A phenylalanine in a loop, next to a helical surface of mixed hydrophobic and charged residues, marks the site addressed here on chorismate mutase from Pseudomonadota. The binder is a 92-residue miniprotein. All structures are models, and every stated effect on binding comes from calculation rather than measurement.

Target sequence: MKTKLRKATFTASAAVLLGLMLAGNAQAHCDALDGPVITEARAALEAGDVTPLLKWVPAEDEAEIRRVFADVRDIRGEGEKVRKIADKHLFATLVKVHRASEGAPFTGIKPAGNIDPGLKAADAALSNGEIDQLIANITRKIETGIRERYDQAHNSLASADQSVKEGRHFVTDYVDYIHYVEAVHGAAGAGKHGH

Starting binder sequence: SSEEEIRRKRERLIRLMDELYEAFRKGDREEFKRIFREMLRILEELPYVKGSILYVFIMFGRQLFRESREWGRGEDEEDEEDEEALERIMRR

Predicted complex (target, then binder):
């Protein structure tokens, strides 16, 4: 009974959680306080030019972005506390509209410093053209991740028949190995987002 | 003085706006509603000033409030009363 329930739960939960984590990390990267949307918004406010921000939103939402940008610019010089709140209004509006265009709800701006280093490297590769290094790094991580989990499961398999406790240890390692392989294989086969 | 009282209320609204955003980000709906109502009470006591710092805070608060209602997924009589109070303030 527990083994059957654990198998079903682990399989479904692992696949769903990993898929959500990967998709959520990519969305969080664009929407984070240190992400590209907000980084450009800060520069736009300093320059007084809303135009670079408009690519993040659909054409029908440009008027809202222009209005909020102007309102924030009018008051942001009145003190540091006012500036932080006013700028955050523009950031929140941009992120909200951008997420809505992708069918996602707005739940706040993601904190800085939590962006996956791999996603930062992906942005850097677009800027500096070093795509081969990014690919090599990701490939190495996948190889290491599979190999480590295989070794762990293979090692615990050797003792799995000695007791129920050792059998459960192996099952834990086996589930970790299989779910990791499933997640990587599924991600590698995922289609591109539409235009 | 009246001017100093307005200044104190403005400063309190600035702090409440920070707290409101943090409650929103955490998904703490009850804390959000509590803070939002306190902001509404203060705003009822102030003259309306379109194109001012108060207007920007009202627009930001309104945006957060509308998003917060979507998280609730249901009609809430308190939310409707709060929306009506905000609209009255904005029309002044």
């Amino acid at each position: 009974m527990k083994t059957k329930l654990r198998k079903a739960t682990f399989t479904a939960s692992a696949a769903v959680l990993l898929g959500l984590m990967l998709a959520g990390n990519a969305q969080a990267h664009c929407d984070a306080l240190d992400g590209p949307v907000i980084t450009e918004a800060r520069a736009a406010l300093e320059a007084g030019d809303v135009t670079p921000l408009l690519k993040w939103v659909p054409a029908e939402d440009e008027a809202e972005i222009r209005r909020v940008f102007a309102d924030v610019r009018d008051i942001r010089g009145e003190g540091e506390k006012v500036r932080k709140i006013a700028d955050k209004h523009l950031f929140a509006t941009l992120v909200k509209v951008h997420r809505a265009s992708e069918g996602a709800p707005f739940t706040g701006i993601k904190p800085a410093g939590n962006i996956d280093p791999g996603l930062k490297a992906a942005d850097a590769a677009l800027s500096n053209g070093e795509i081969d290094q990014l690919i090599a790094n990701i490939t190495r991580k996948i190889e290491t991740g599979i190999r480590e989990r295989y070794d762990q499961a293979h090692n615990s398999l050797a003792s799995a028949d000695q007791s129920v406790k050792e059998g459960r240890h192996f099952v834990t390692d086996y589930v970790d190995y299989i779910h990791y392989v499933e997640a990587v294989h599924g991600a590698a086969g995922a289609g591109k987002h539409g235009h | 003085s009246s001017e100093e009282e307005i200044r104190r209320k403005r400063e309190r609204l600035i702090r409440l706006m920070d707290e409101l955003y943090e409650a929103f980000r955490k998904g703490d709906r009850e804390e959000f509603k509590r803070i939002f109502r306190e902001m509404l009470r203060i705003l009822e006591e102030l003259p309306y000033v379109k194109g001012s710092i108060l207007y920007v805070f009202i627009m930001f608060g309104r945006q957060l409030f509308r998003e917060s209602r979507e998280w609730g997924r249901g009609e809430d009589e308190e939310d409707e009363e709060d929306e009506e109070a905000l609209e009255r303030i904005m029309r002044r």

The binder meets the target through its first and third helices. Each candidate makes one replacement in the binder and is compared with the parent sequence, meaning the best design up to that point.

## Candidate 1: Leu64Met

Leu64Met is predicted to weaken binding. Leu64, in the third helix, only grazes the target's Phe106. Methionine is similarly hydrophobic but longer and more flexible, and the resulting complex cannot be modelled with confidence, leaving the cause uncertain.

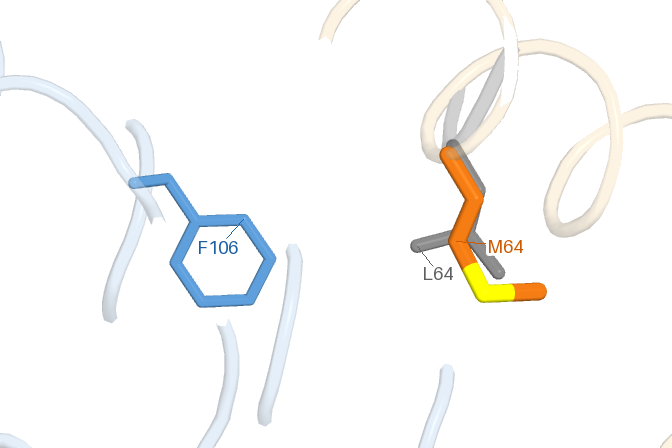
Leu64Met near Phe106, with the old side chain gray, the new one orange and target residues blue. In every panel, a dashed line is a polar contact in that particular model; the text counts only contacts that most of the models share.

## Candidate 2: Phe60Leu

Phe60Leu is expected to be a much weaker binder. The third-helix ring lies against the target's Lys88, His89 and Ala92. Leucine may be too small to cover this patch, although no reliable pose emerges to show it.

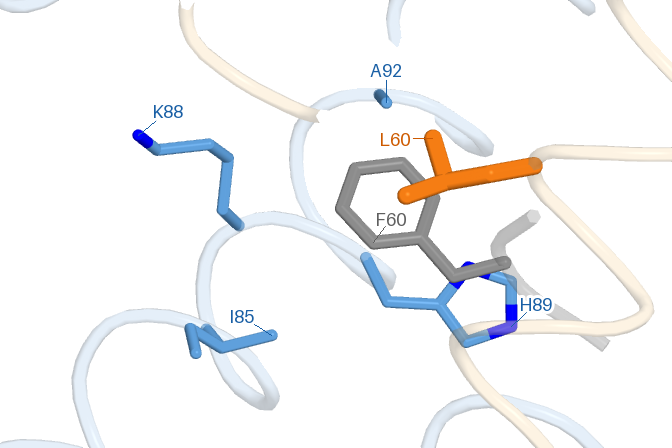
Phe60Leu overlaid on the parent pose, with target Ile85, Lys88, His89 and Ala92.

## Candidate 3: Arg10Val

Arg10Val is predicted to be harmless but brings no gain. Arg10, in the first helix, barely reaches the target's Glu78, and valine makes no lasting target contact. The opposite charges apparently contribute little, and the parent sequence stays.

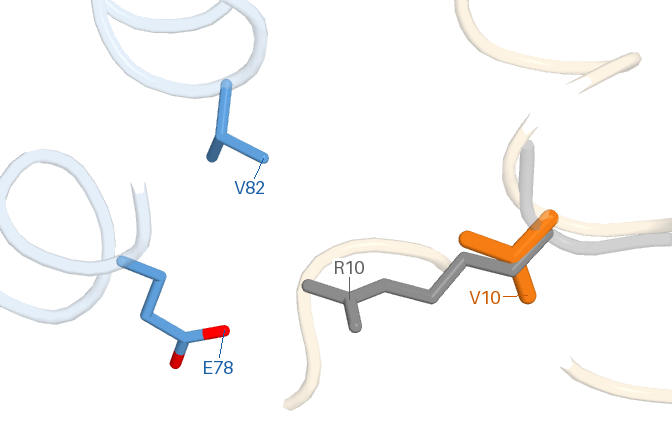
Arg10Val with target Glu78 and Val82.

## Candidate 4: Tyr21Asp

Tyr21Asp is predicted to weaken binding sharply. From the first helix, Tyr21 rests on the target's Lys88 and hydrogen-bonds to the backbone of Ile109. Aspartate probably lacks the reach and surface to do both, but its placement is uncertain because the complex is not confidently modelled.

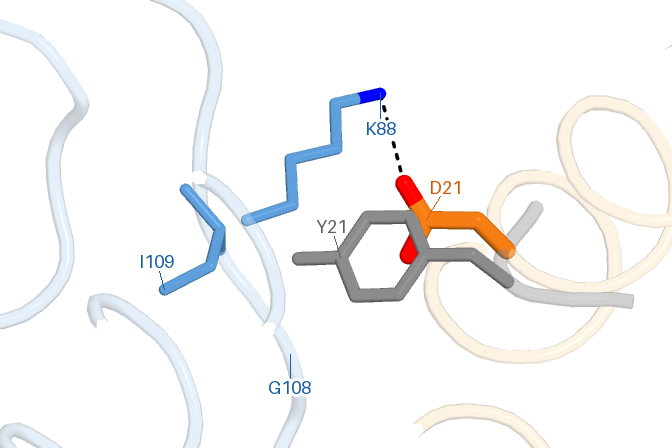
Tyr21Asp with target Lys88, Gly108 and Ile109.

## Candidate 5: Leu64Ile

Leu64Ile is a far poorer predicted binder, with no trustworthy pose. Isoleucine matches leucine in size but branches closer to the backbone, which may disturb local packing. Leucine's marginal contact with the target's Phe106 does not account for so large an effect.

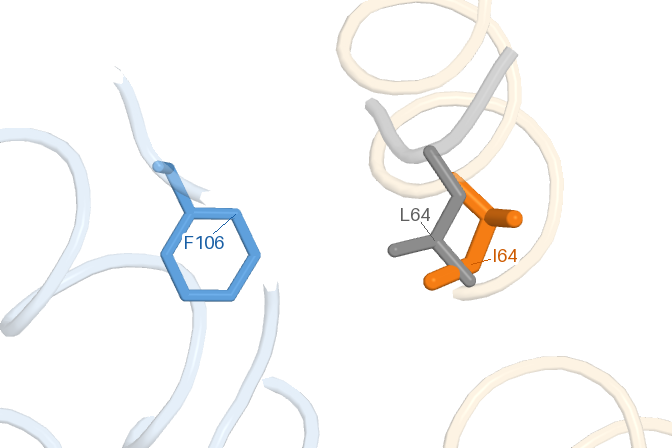
Leu64Ile beside target Phe106.

## Candidate 6: Gln63Thr

Gln63Thr is predicted to strengthen binding greatly. Glutamine, in the third helix, hydrogen-bonds to the target's Thr93 and packs against Lys96; threonine keeps only the packing. Elsewhere, the target's Ile85 gains contact with binder Phe60 and loses its packing with Asp18. The shorter side chain may let the helix settle more favorably, though the contacts alone do not establish this. This candidate becomes the parent sequence.

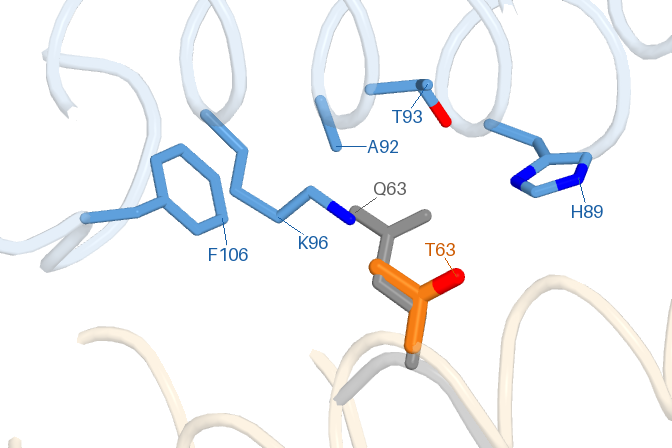
Gln63Thr with target His89, Ala92, Thr93, Lys96 and Phe106.

## Candidate 7: Phe60Lys

Phe60Lys is predicted to be very harmful. Phe60 now spans the target's Ile85, Lys88, His89 and Ala92. Lysine would bring a positive charge near Lys88 and remove the flat hydrophobic surface, a plausible mismatch that remains unconfirmed without a dependable pose.

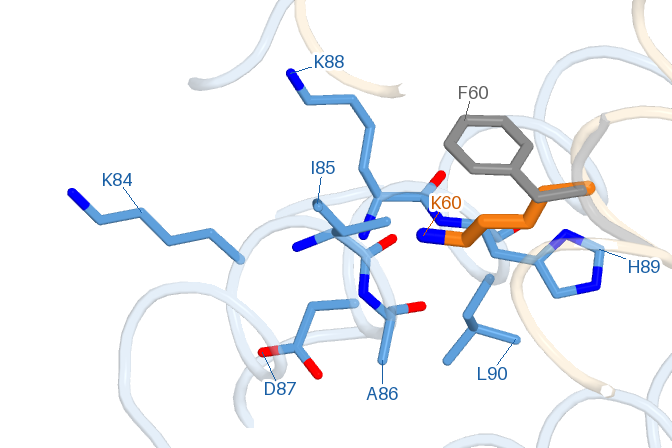
Phe60Lys overlaid on the parent pose, with the target stretch from Lys84 to Leu90.

## Candidate 8: Phe60Leu

Phe60Leu, now alongside Thr63, is again expected to be a much weaker binder. Leucine holds on to the target's His89 but loses Ile85, Lys88 and Ala92. New packing of binder Tyr21 on Ile109 and Val56 on His89 does not compensate. The patch seems to need the ring's breadth as well as its hydrophobicity.

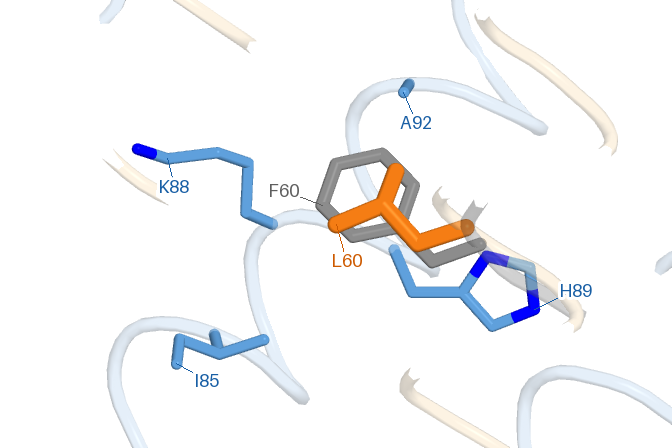
Phe60Leu with target Ile85, Lys88, His89 and Ala92.

## Candidate 9: Leu64Arg

With Leu64Arg, binding is predicted to weaken severely. A long, charged side chain replaces the leucine that skims the target's Phe106. It may fit poorly in hydrophobic surroundings, but the model gives no credible arrangement to inspect.

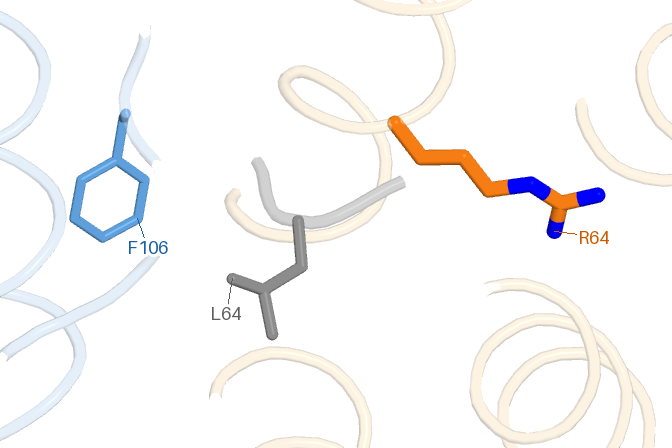
Leu64Arg overlaid on the parent pose, near target Phe106.

## Candidate 10: Tyr21Leu

Tyr21Leu is a much poorer predicted binder. Leucine only brushes the target's Lys88 and cannot make the side-chain hydrogen bond to Ile109. Binder Asp18 gains a salt bridge to Lys88 and Val56 packs on His89, while Ile53 leaves Glu78 and Phe60 leaves Ile85. A smaller aliphatic group appears unable to link the target's helix and loop.

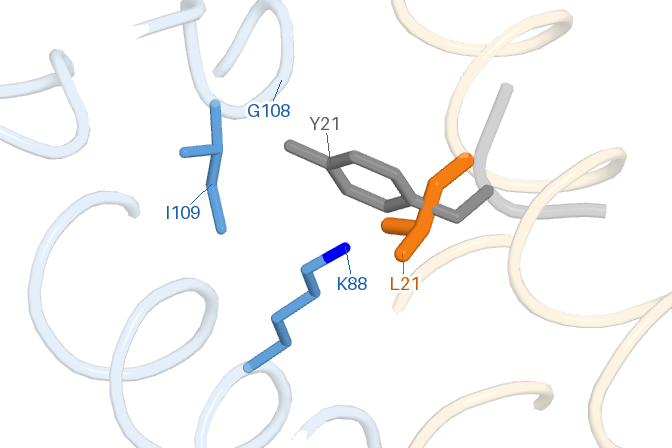
Tyr21Leu with target Lys88, Gly108 and Ile109.

## Candidate 11: Tyr21Phe

Tyr21Phe is predicted to be harmful, though less so than leucine. The ring packs against the target's Lys88, Gly108 and Ile109, but the hydrogen bond disappears with the hydroxyl. Binder Asp18 again pairs with Lys88, and Ile14 loses Ile85. The series suggests that both ring and hydroxyl contribute.

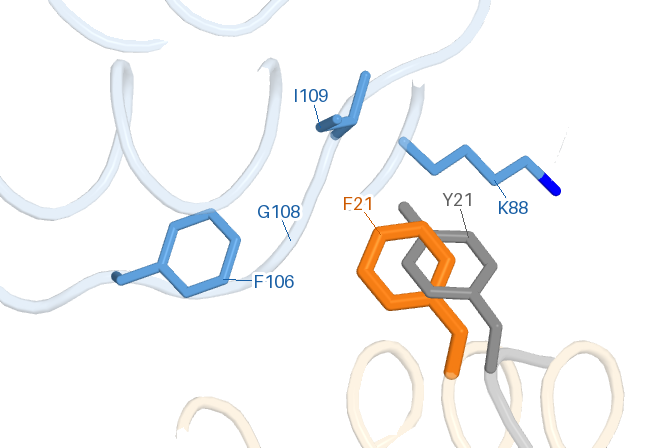
Tyr21Phe with target Lys88, Phe106, Gly108 and Ile109.

## Candidate 12: Arg25Phe

Arg25Phe is expected to be a weaker binder. Arg25, in the first helix, lightly touches the target loop from Thr107 to Ile109, whereas phenylalanine packs on Gly108, Lys110 and Pro111. Binder Val56 gains His89, but Phe24 loses Thr107 and Gly108. The new ring may win its contacts at the expense of its neighbor's more useful ones.

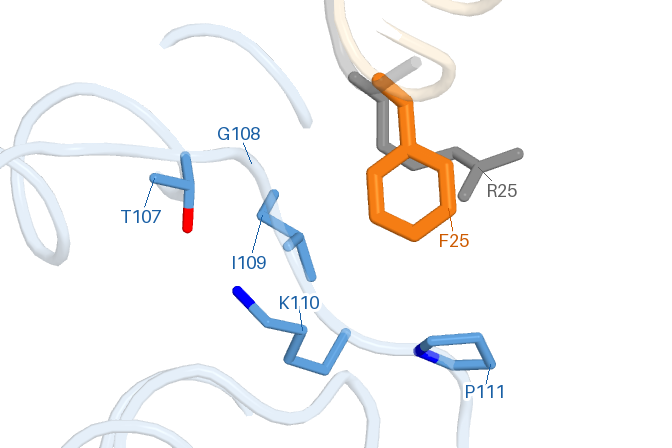
Arg25Phe with the target loop from Thr107 to Pro111.

## Candidate 13: Leu64Phe

Leu64Phe is predicted to weaken binding greatly. A ring could in principle stack on the target's Phe106, which leucine scarcely touches, yet no confident complex results. With methionine, isoleucine and arginine also disfavored, leucine's particular shape may support the binder's own packing.

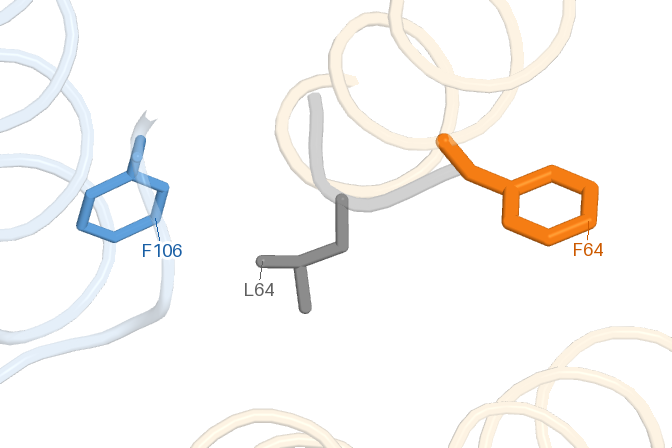
Leu64Phe overlaid on the parent pose, near target Phe106.

## Candidate 14: Phe57Ile

Phe57Ile is predicted to be helpful. In the third helix, phenylalanine packs on the target's Ile85, while isoleucine hardly reaches it. Binder Val56 trades Ala86 for His89, Ile14 loses Lys81, and Ile53 loses Glu78. Less bulk may ease the fit, but these contact changes offer no clear explanation. The replacement joins Gln63Thr in the parent sequence.

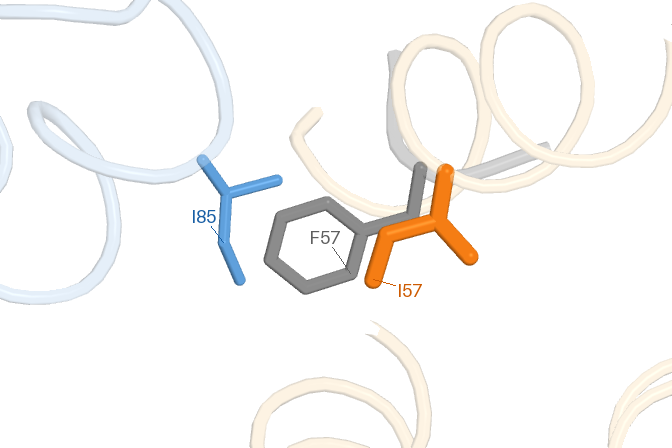
Phe57Ile beside target Ile85.

## Candidate 15: Asp18Glu

Asp18Glu leaves predicted binding essentially unchanged. The extra methylene turns a glancing contact between this first-helix position and the target's Ile85 into packing. An acidic side chain probably gains little against a hydrophobic one, and the replacement is not kept.

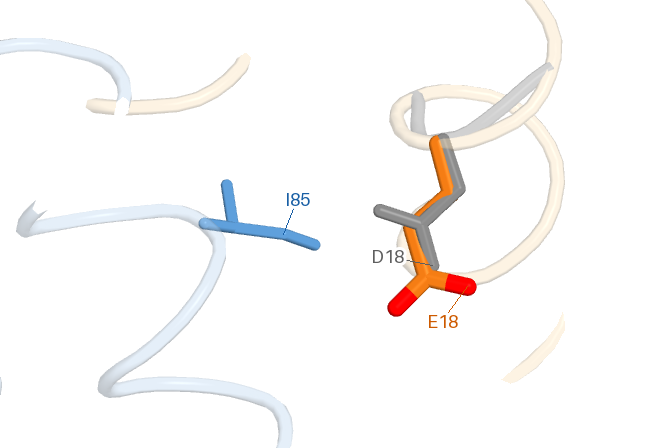
Asp18Glu beside target Ile85.

## Candidate 16: Phe24Leu

Phe24Leu is a far poorer predicted binder. Phe24, in the first helix, covers the target's Phe106, Thr107 and Gly108, while leucine retains only Phe106. Binder Val56 regains Ala86 without making up the loss. A broad ring probably suits this loop because it can lie along the backbone left accessible by glycine.

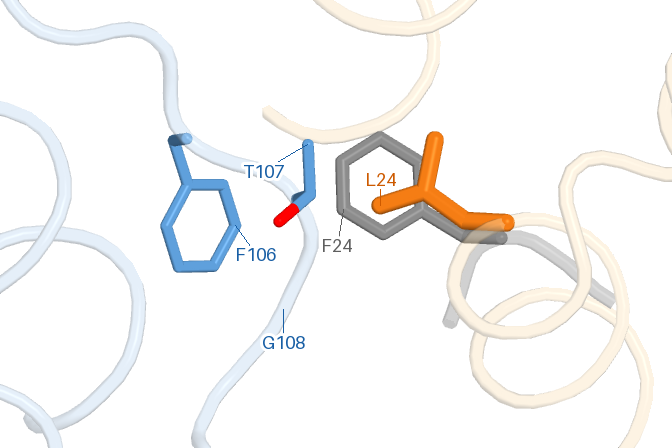
Phe24Leu with target Phe106, Thr107 and Gly108.

## Candidate 17: Phe24Val

Phe24Val is predicted to be very harmful too. Valine likewise keeps only the target's Phe106, and a new hydrogen bond from binder Glu67 to that residue's backbone does not rescue it. Both aliphatic replacements point to the value of covering Thr107 and Gly108.

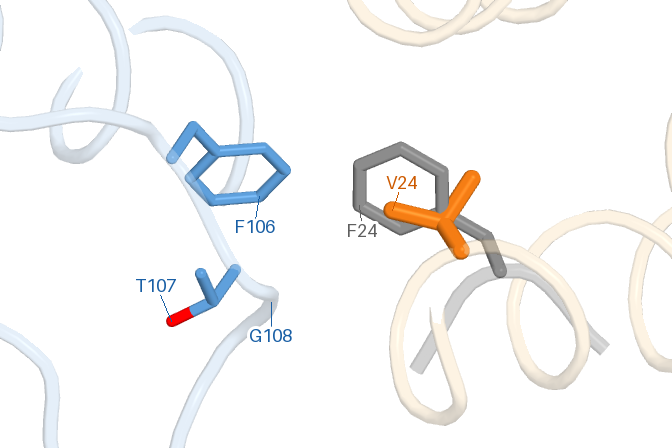
Phe24Val with target Phe106, Thr107 and Gly108.

## The resulting design

The best design carries Phe57Ile/Gln63Thr. It is expected to be a much stronger binder than the starting sequence, and its interface is modelled with confidence.

Final binder sequence: SSEEEIRRKRERLIRLMDELYEAFRKGDREEFKRIFREMLRILEELPYVKGSILYVIIMFGRTLFRESREWGRGEDEEDEEDEEALERIMRR

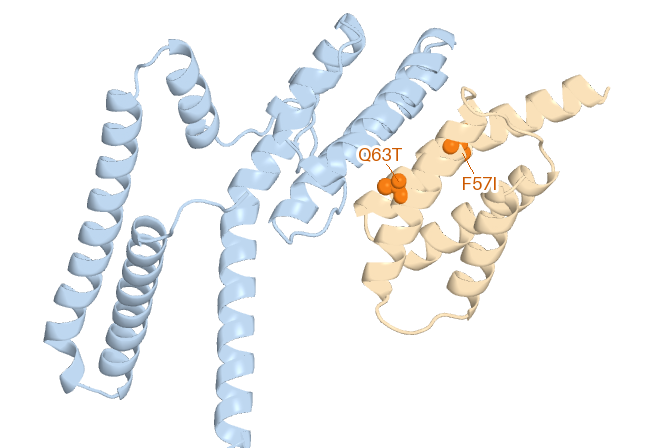
The whole final complex, with the target pale blue, the binder pale orange and the side chains changed from the start as orange spheres.

## What the target favors

The predictions favor three aromatic residues on the binder: Phe24 along the target's Phe106 to Gly108 loop, Phe60 across Lys88, His89 and Ala92, and Tyr21 resting on Lys88 while hydrogen-bonding to the Ile109 backbone. They also favor leucine at binder position 64, despite its slight target contact, and the smaller threonine at 63 and isoleucine at 57.

The rest of the modelled interface is not tested by replacement. Binder Ile14 and Met17 cover the target's Ile85, Ile53 meets Ile75 and Val82, Tyr55 meets Asp71, Val56 meets Asp71, Ile75 and His89, and Glu67 lies against Lys96 and Phe106.

Binder positions 10 and 18 tolerate the replacements tried. The predictions argue against aliphatic substitutes for the three rings, charges at 21, 60 or 64, removal of the Tyr21 hydroxyl, and a phenylalanine at 25, whose added contacts come with the loss of part of Phe24's hold on the loop.